Nanobody design against a DUF3223 domain-containing protein from Alphaproteobacteria

Target sequence: MPMGKARRISLTTRSFAKAGDATAFFTAMLNRYNIGDQVSDQDAEDLLALLERHDEYEEKAAGGILGFEVNKPPADVPQFSKKCFWVLKRNGSRIDFSIGHCLKPKPYD

Starting nanobody, numbered sequentially along the chain: QLQLVESGGGLVQAGGSMRLSCAASRNVIQYTVGWHRQAPGKQRELVAKIFETDPYYADSVKGRFTISRDNTKNTVYLQMNSLKVEDTAVYYCAAEHPVLPIGYWGQGTQVTVSS

Backbone model:
Amino acid sequence: MPMGKARRISLTTRSFAKAGDATAFFTAMLNRYNIGDQVSDQDAEDLLALLERHDEYEEKAAGGILGFEVNKPPADVPQFSKKCFWVLKRNGSRIDFSIGHCLKPKPYD
Amino acid sequence: QLQLVESGGGLVQAGGSMRLSCAASRNVIQYTVGWHRQAPGKQRELVAKIFETDPYYADSVKGRFTISRDNTKNTVYLQMNSLKVEDTAVYYCAAEHPVLPIGYWGQGTQVTVSS
């Protein structure tokens, strides 16, 4: 897309007129939680829809998703953010993902 | 939150028909929506469920009950024909997410089939 044109984001749960609106929506969602909080069922539906855009969705979802949490980013990743979303897996493991990665341009946008 | 409200229950004679409705407070197109029933002293059992256009029925109701959905009204129906006394139960609507371990139940509606 040329710079300056709005890129629509359509998730299975909701749509946004432009990618910046989606970023704002999920950033606001992230900020409503404290470190260690499990995400509500309703927000989990939106996070799953977001996660389905991730290039590594199969890895992120592998083994089954129990839900999502907000926690500190991985220590081995340079980040300025204090919080990020994590997938909670059925086997007890966790894997992080970023809003920005999920919102990278896709052919179907 | 997703809320489910059942309606249409009541008293009916054996051999009769009854239609139950399950109204959802929002879009349930991505959910498997179905009906369970619980007779006094029995465990709750699945009666019928539908995902997209694909229904499933318990053996005890095949050929007599039909499940359908109207996504424009966020409503799922259970048409119950040729009712038997053993169909007497509280009927509960349920919606289950296919990926996340998320589910919702209605409060139930009583169906009583008299002989």

Every structure and binding outcome here is a computed prediction, with no experimental measurement behind it.

1. The first variant makes two replacements in the binder's CDR3 loop, H97Y and P101Y. H97 only grazes target E45 and L48, while P101 rests against L66 on a target strand. The variant's predicted grip loosens sharply relative to the starting design, and it cannot be placed reliably on the target. The larger rings may not fit, though either could be responsible. The starting design stays.

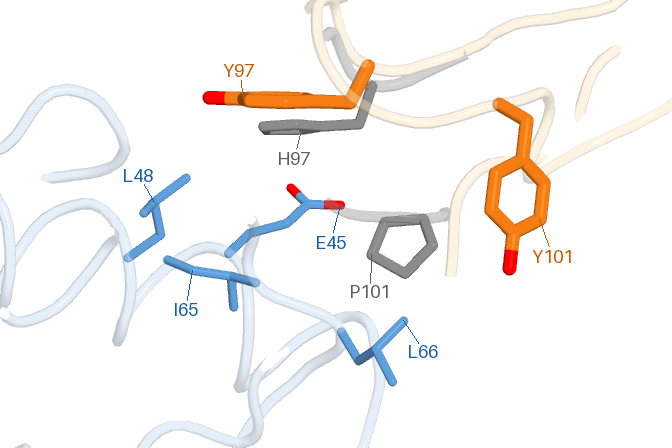
H97Y and P101Y overlaid on the earlier pose, with old side chains gray, new ones orange and target E45, L48, I65 and L66 blue. Only one of the repeated predictions is pictured each time, with dashes for its possible hydrogen bonds; some don't hold up in repeat predictions, and the text doesn't count them.

2. G103S replaces a CDR3 glycine that has no steady target contact. The variant is predicted to bind better and becomes the best design so far. S103 makes no steady contact either, but binder Q1 now lies against target Q42, and binder H97 and Y104 against target E45. Serine is less flexible than glycine and may steady the loop that presents its neighbors.

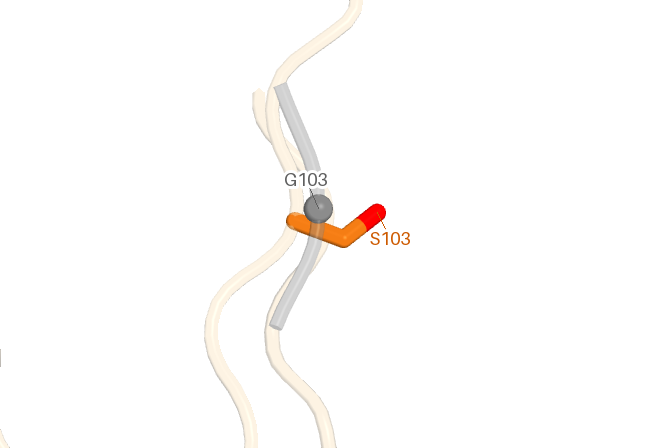
G103S, with no target residue near enough to be drawn.

3. D54T changes a CDR2 residue with no lasting target contact, and I102L changes a CDR3 residue that leans on D41 in a target helix. Against the best design so far, the modelled hold is neither firmer nor looser. T54 remains unengaged and L102 still meets target D41, which fits the similar result. The pair is not kept.

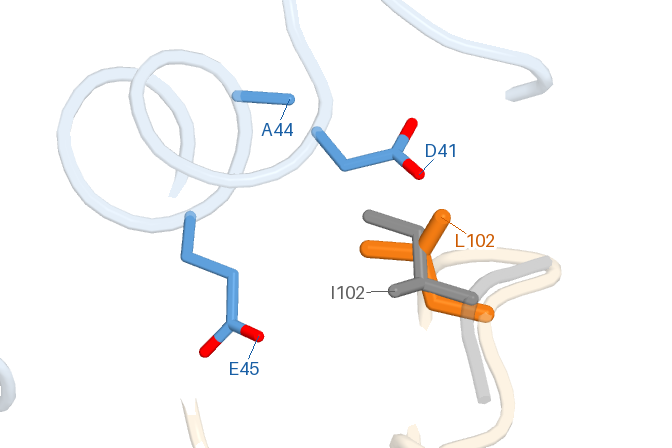
I102L beside target D41, A44 and E45.

4. I102L is next paired with Q30Y in CDR1. Q30 brushes T12 in a target loop, and I102 touches target D41. The pair produces weaker predicted binding and is dropped. Y30 settles against target T12, and L102 reaches target E45 as well as D41, so the added contacts do not explain the loss.

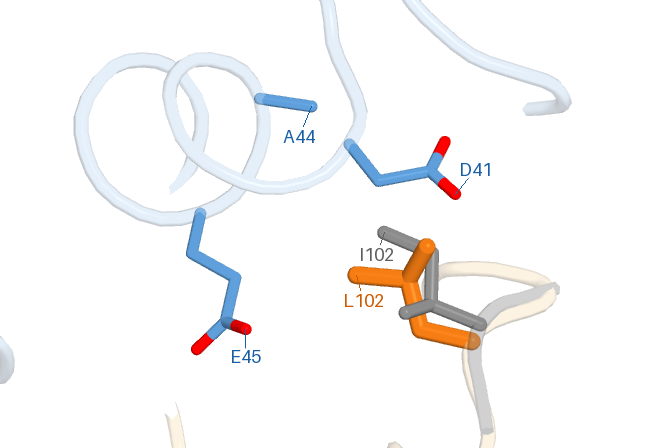
I102L in the Q30Y variant, with target D41, A44 and E45.

5. Y31N and H97N change two partners of target E45: Y31 in CDR1 hydrogen bonds to it, and H97 lies against it. The computed effect is strongly unfavorable, leaving no dependable binding geometry. Asparagine can donate hydrogen bonds, but it may lack the reach or surface of the rings it replaces. Neither replacement is kept.

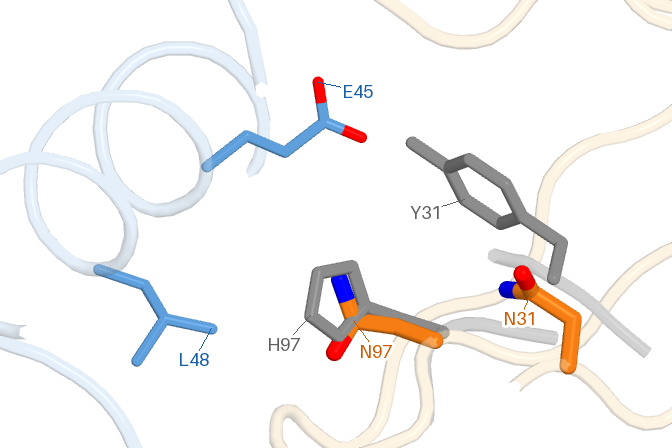
Y31N and H97N near target E45 and L48.

6. L100M and I102H both alter CDR3. L100 nestles among A44, E45 and L48 of a target helix and I65 of a target loop, while I102 contacts target D41. The predicted grip loosens greatly, and the pair is set aside. No trustworthy pose emerges. Flexible methionine may fill the leucine's site poorly, but its effect cannot be separated from that of the more polar histidine.

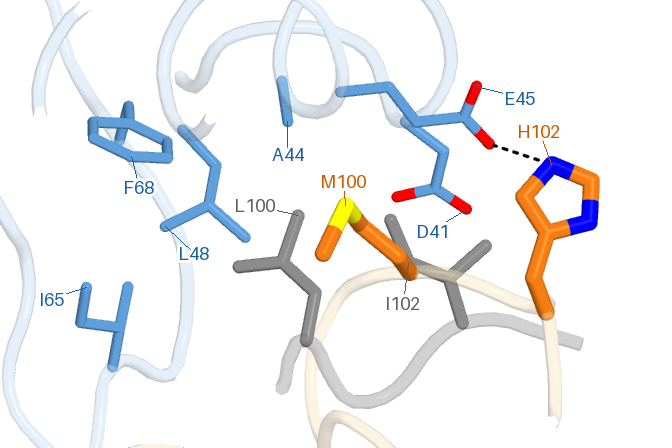
L100M and I102H with target D41, A44, E45, L48, I65 and F68.

7. Y31R replaces the tyrosine that hydrogen bonds to target E45, and I102Y replaces the isoleucine against target D41. This variant is expected to bind far worse and is discarded. Its position on the target is uncertain. Arginine would seem to complement a glutamate, but its shape, the added bulk at binder position 102, or both may outweigh the attraction.

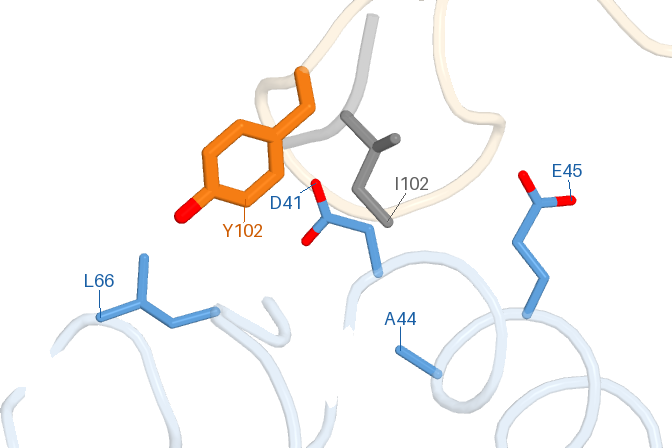
I102Y overlaid on the earlier pose, near target D41, A44, E45 and L66.

8. P98V joins I102L in CDR3. P98 has no steady target contact, and I102 sits on target D41. The modelled hold is firmer, making this the best design so far. V98 stays unengaged, L102 spans target D41 and E45, and binder Q30 closes on target T12. Binder Y104 loses its contacts with target E45, and binder Q1 its packing against target Q42. Since I102L brings no gain in its earlier pairings, removing the proline may let the loop settle differently, but neither replacement is tested alone.

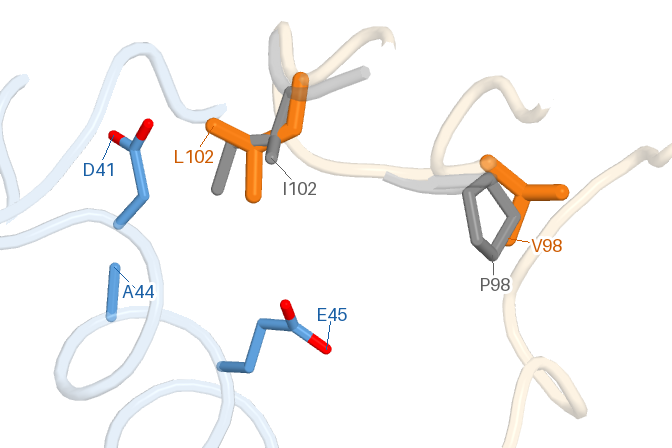
P98V and I102L with target D41, A44 and E45.

9. V99Y puts an aromatic ring in place of the CDR3 valine that touches target L48 and I65. The result is much weaker predicted binding, with no reliable placement on the target. Tyrosine is probably too large for the space beside this hydrophobic patch. V99 stays.

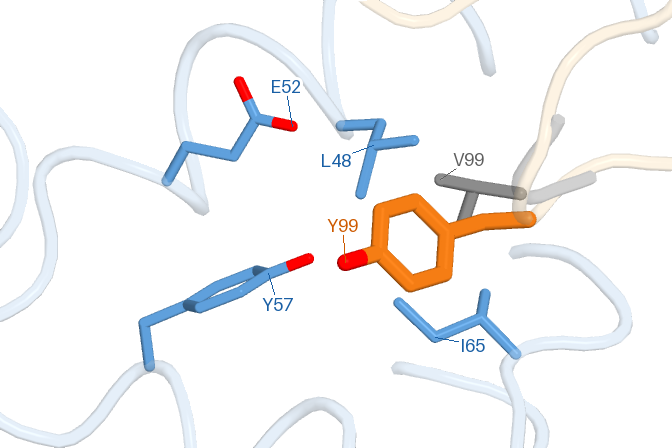
V99Y near target L48, E52, Y57 and I65.

10. R26H changes the CDR1 arginine that forms a salt bridge with target E45, and P101W changes the proline against target L66. The prediction is strongly unfavorable and yields no convincing complex. Histidine is shorter and mostly neutral, so it probably gives up the salt bridge, while tryptophan adds bulk and removes a backbone constraint. Either could account for the loss, and both are dropped.

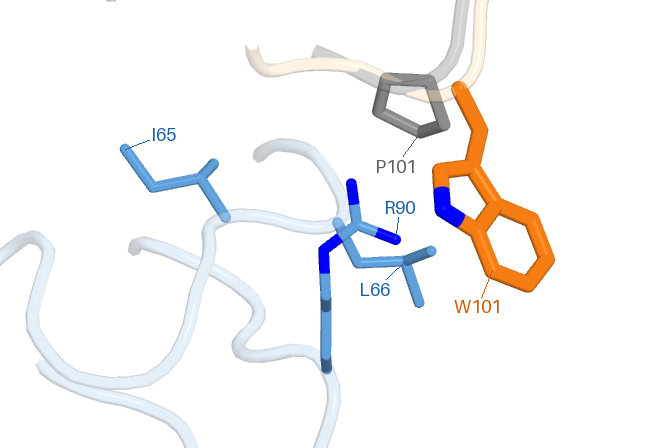
P101W overlaid on the earlier pose, beside target I65, L66 and R90.

11. L100I and L102N replace two leucines, the first touching target A44, E45, L48 and I65, the second target D41 and E45. The computed grip loosens drastically, and the binding geometry is unresolved. One replacement reshapes a hydrophobic side chain and the other makes one polar, so either could disturb packing along the target helix. Both leucines remain.

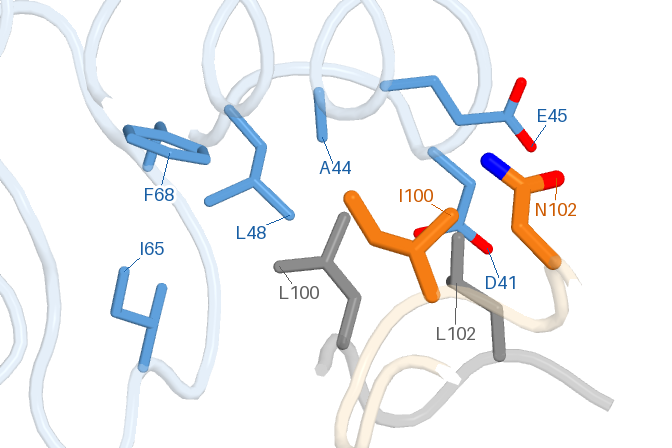
L100I and L102N with target D41, A44, E45, L48, I65 and F68.

12. V99A shortens the valine lying against target L48 and I65. The variant is predicted to bind worse and is not kept. A99 only skims target L48, I65 and R90, and new contacts from binder Q1 to target D41 and Q42 do not make up the difference. Taken with V99Y, this suggests a site that alanine underfills and tyrosine overfills.

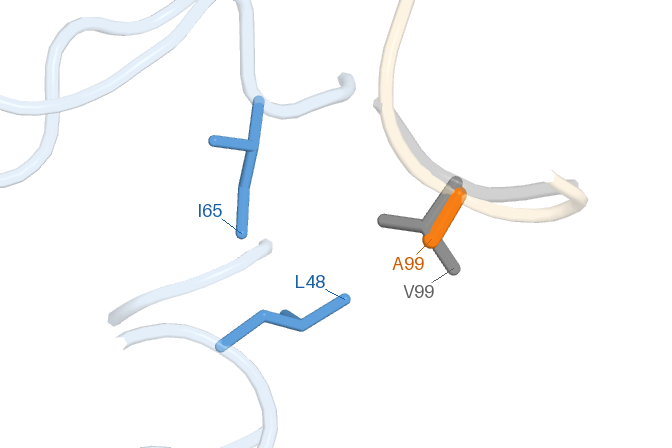
V99A beside target L48 and I65.

13. L100I now comes alone, at the leucine seated among target A44, E45, L48 and I65. The modelled hold is far looser than that of the best design so far. I100 keeps target A44, L48 and I65 but loses E45, and binder Y31 and H97 also stop packing against that glutamate. Binder Y104 gains a hydrogen bond to it, and binder Q1 gains contact with target Q42. Isoleucine branches closer to the backbone, which may change how the loops seat on the helix. L100 stays.

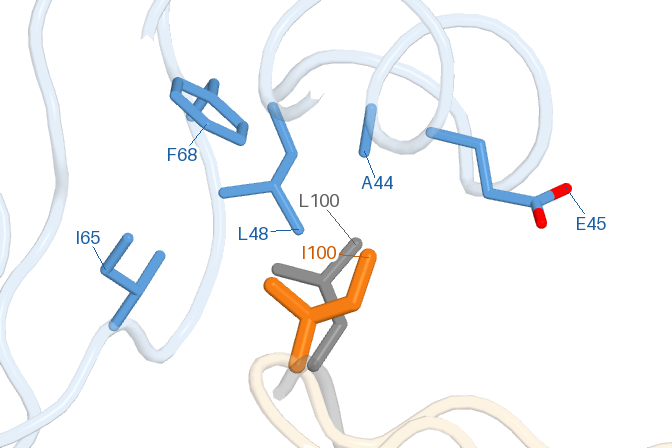
L100I among target A44, E45, L48, I65 and F68.

14. N27L changes a CDR1 residue in light contact with target T12 and T13, and L102R changes the leucine over target D41 and E45. Together they give weaker predicted binding and are dropped. L27 only grazes target T13. R102 no longer packs against target E45, but meets D41, forms a salt bridge with it and hydrogen bonds to the target's L66 backbone. The cost of taking a charge out of water, or the loss of binder N27, may outweigh these bonds.

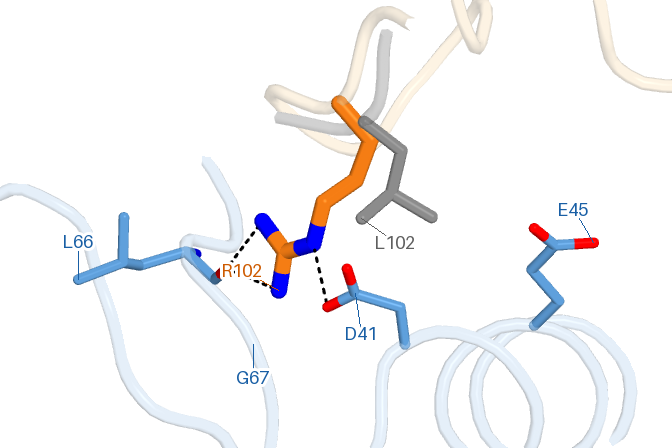
L102R with target D41, E45, L66 and G67.

15. R26F exchanges the arginine paired with target E45 for an uncharged ring. The computed effect is strongly unfavorable, and the nanobody finds no dependable position. Phenylalanine offers a carboxylate neither positive charge nor a hydrogen bond donor, so this single replacement suggests that the salt bridge is an anchor. R26 is retained.

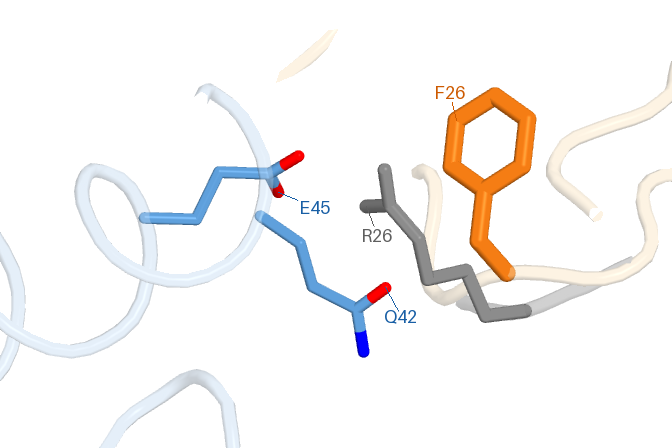
R26F overlaid on the earlier pose, near target Q42 and E45.

16. Q30L alters the glutamine resting on target T12, while L102I restores the original residue where leucine covers target D41 and E45. The predicted grip loosens, and neither is kept. L30 still meets target T12, but I102 reaches only target D41. Binder Y31 loses its packing against target E45, although binder Y104 gains a hydrogen bond there. Thinner packing around that glutamate may be the cause, but Q30L could also contribute.

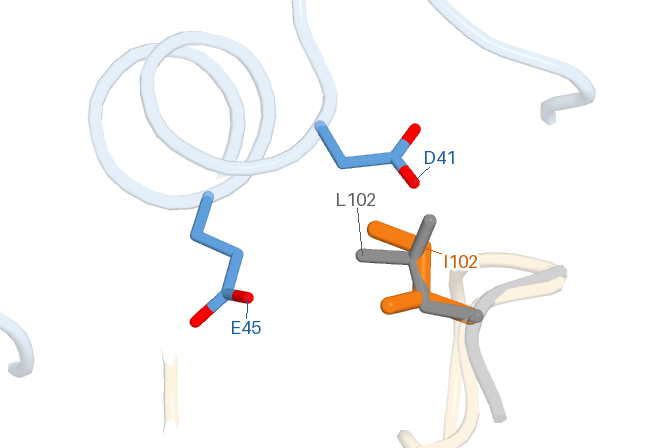
L102I beside target D41 and E45.

17. Y31R is tried alone, replacing a tyrosine that both lies against target E45 and hydrogen bonds to it. The variant is expected to bind far worse, so Y31 stays. No reliable pose forms, even without the I102Y of variant 7. Opposite charge appears insufficient here, perhaps because a long, flexible side chain cannot reproduce the ring's fit.

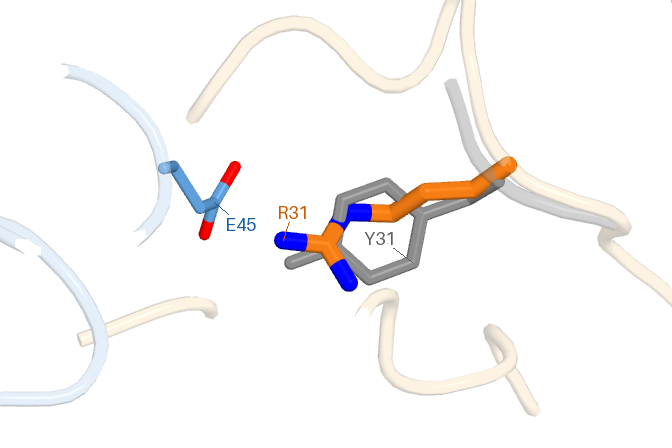
Y31R overlaid on the earlier pose, next to target E45.

18. Q30S and Y31H place smaller residues in CDR1, where Q30 touches target T12 and Y31 packs against and hydrogen bonds to target E45. The modelled hold is firmer, and this becomes the best design so far. S30 only brushes target T12. H31 keeps the hydrogen bond to target E45 without the packing, and binder Y104 regains its own bond there. Smaller side chains may let the donors gather more comfortably around the glutamate, though the credit cannot be divided.

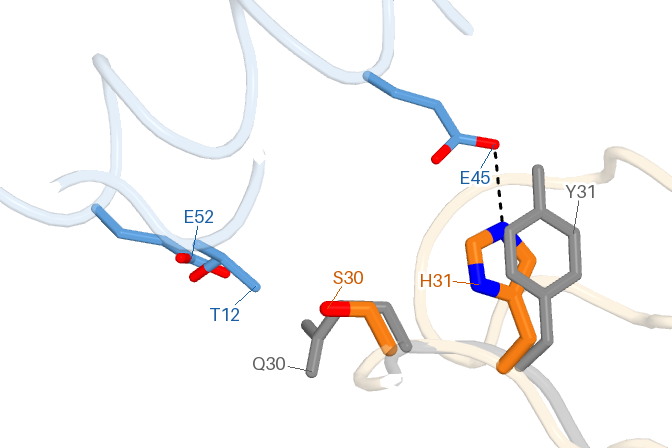
Q30S and Y31H with target T12, E45 and E52.

19. H31R replaces the histidine that hydrogen bonds to target E45. It produces much weaker predicted binding and no trustworthy complex, so H31 is kept. As in variant 17, the position seems to need a donor of suitable shape more than it needs a positive charge.

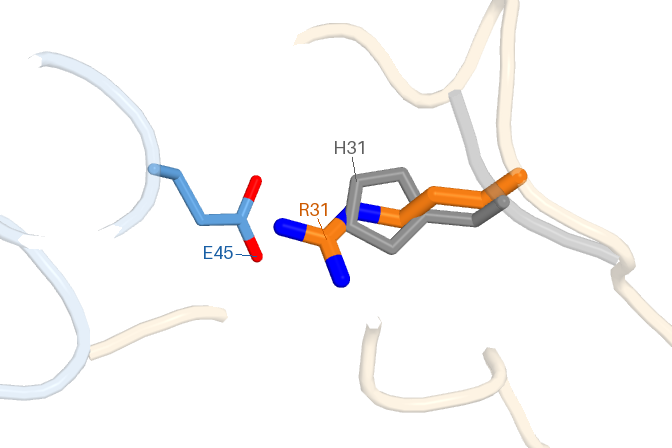
H31R overlaid on the earlier pose, next to target E45.

The best design overall is variant 18, which carries Q30S, Y31H, P98V, I102L and G103S. It is predicted to bind far better than the starting design, with moderate confidence in the modelled interface.

Final sequence: QLQLVESGGGLVQAGGSMRLSCAASRNVISHTVGWHRQAPGKQRELVAKIFETDPYYADSVKGRFTISRDNTKNTVYLQMNSLKVEDTAVYYCAAEHVVLPLSYWGQGTQVTVSS

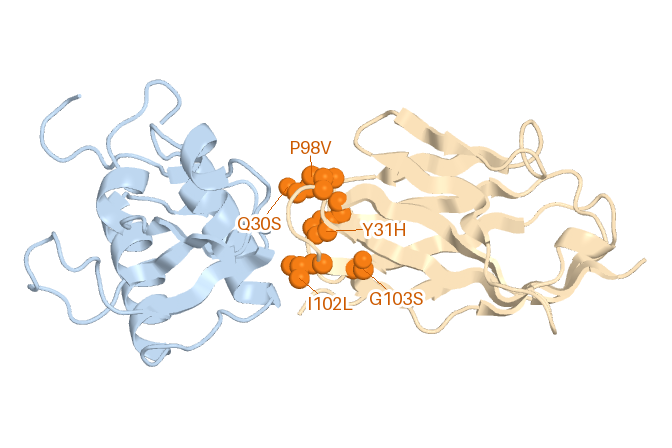
The final complex, with the target pale blue, the binder pale orange and side chains that differ from the start as orange spheres.

The predictions favor a binder that surrounds target E45. In the final model, binder R26 forms a salt bridge with it, H31 and Y104 hydrogen bond to it, and H97 and L100 lie against it. Arginine is favored at binder position 26, while position 31 suits a ring that can donate a hydrogen bond, either histidine or tyrosine. At the edges, the backbone of binder Q1 bonds to target Q42, and binder N27 to the backbone of target T12.

They also favor closely fitted hydrophobic side chains in CDR3: leucine at 100 against target A44, L48 and I65, valine at 99 against target L48, proline at 101 against target L66, and leucine or isoleucine at 102 against target D41. The preferences at binder positions 97, 101 and 102 are less certain, because these change only in paired replacements. Loop residues without steady contacts can matter too, as G103S shows.

The clearest things to avoid in the binder, by these predictions, are arginine at 31, loss of the salt bridge at 26, a much larger or smaller residue at 99, and even the modest change to isoleucine at 100. Every variant with a new aromatic ring in CDR3 fares far worse, and extra contacts or complementary charges alone do not ensure tighter predicted binding.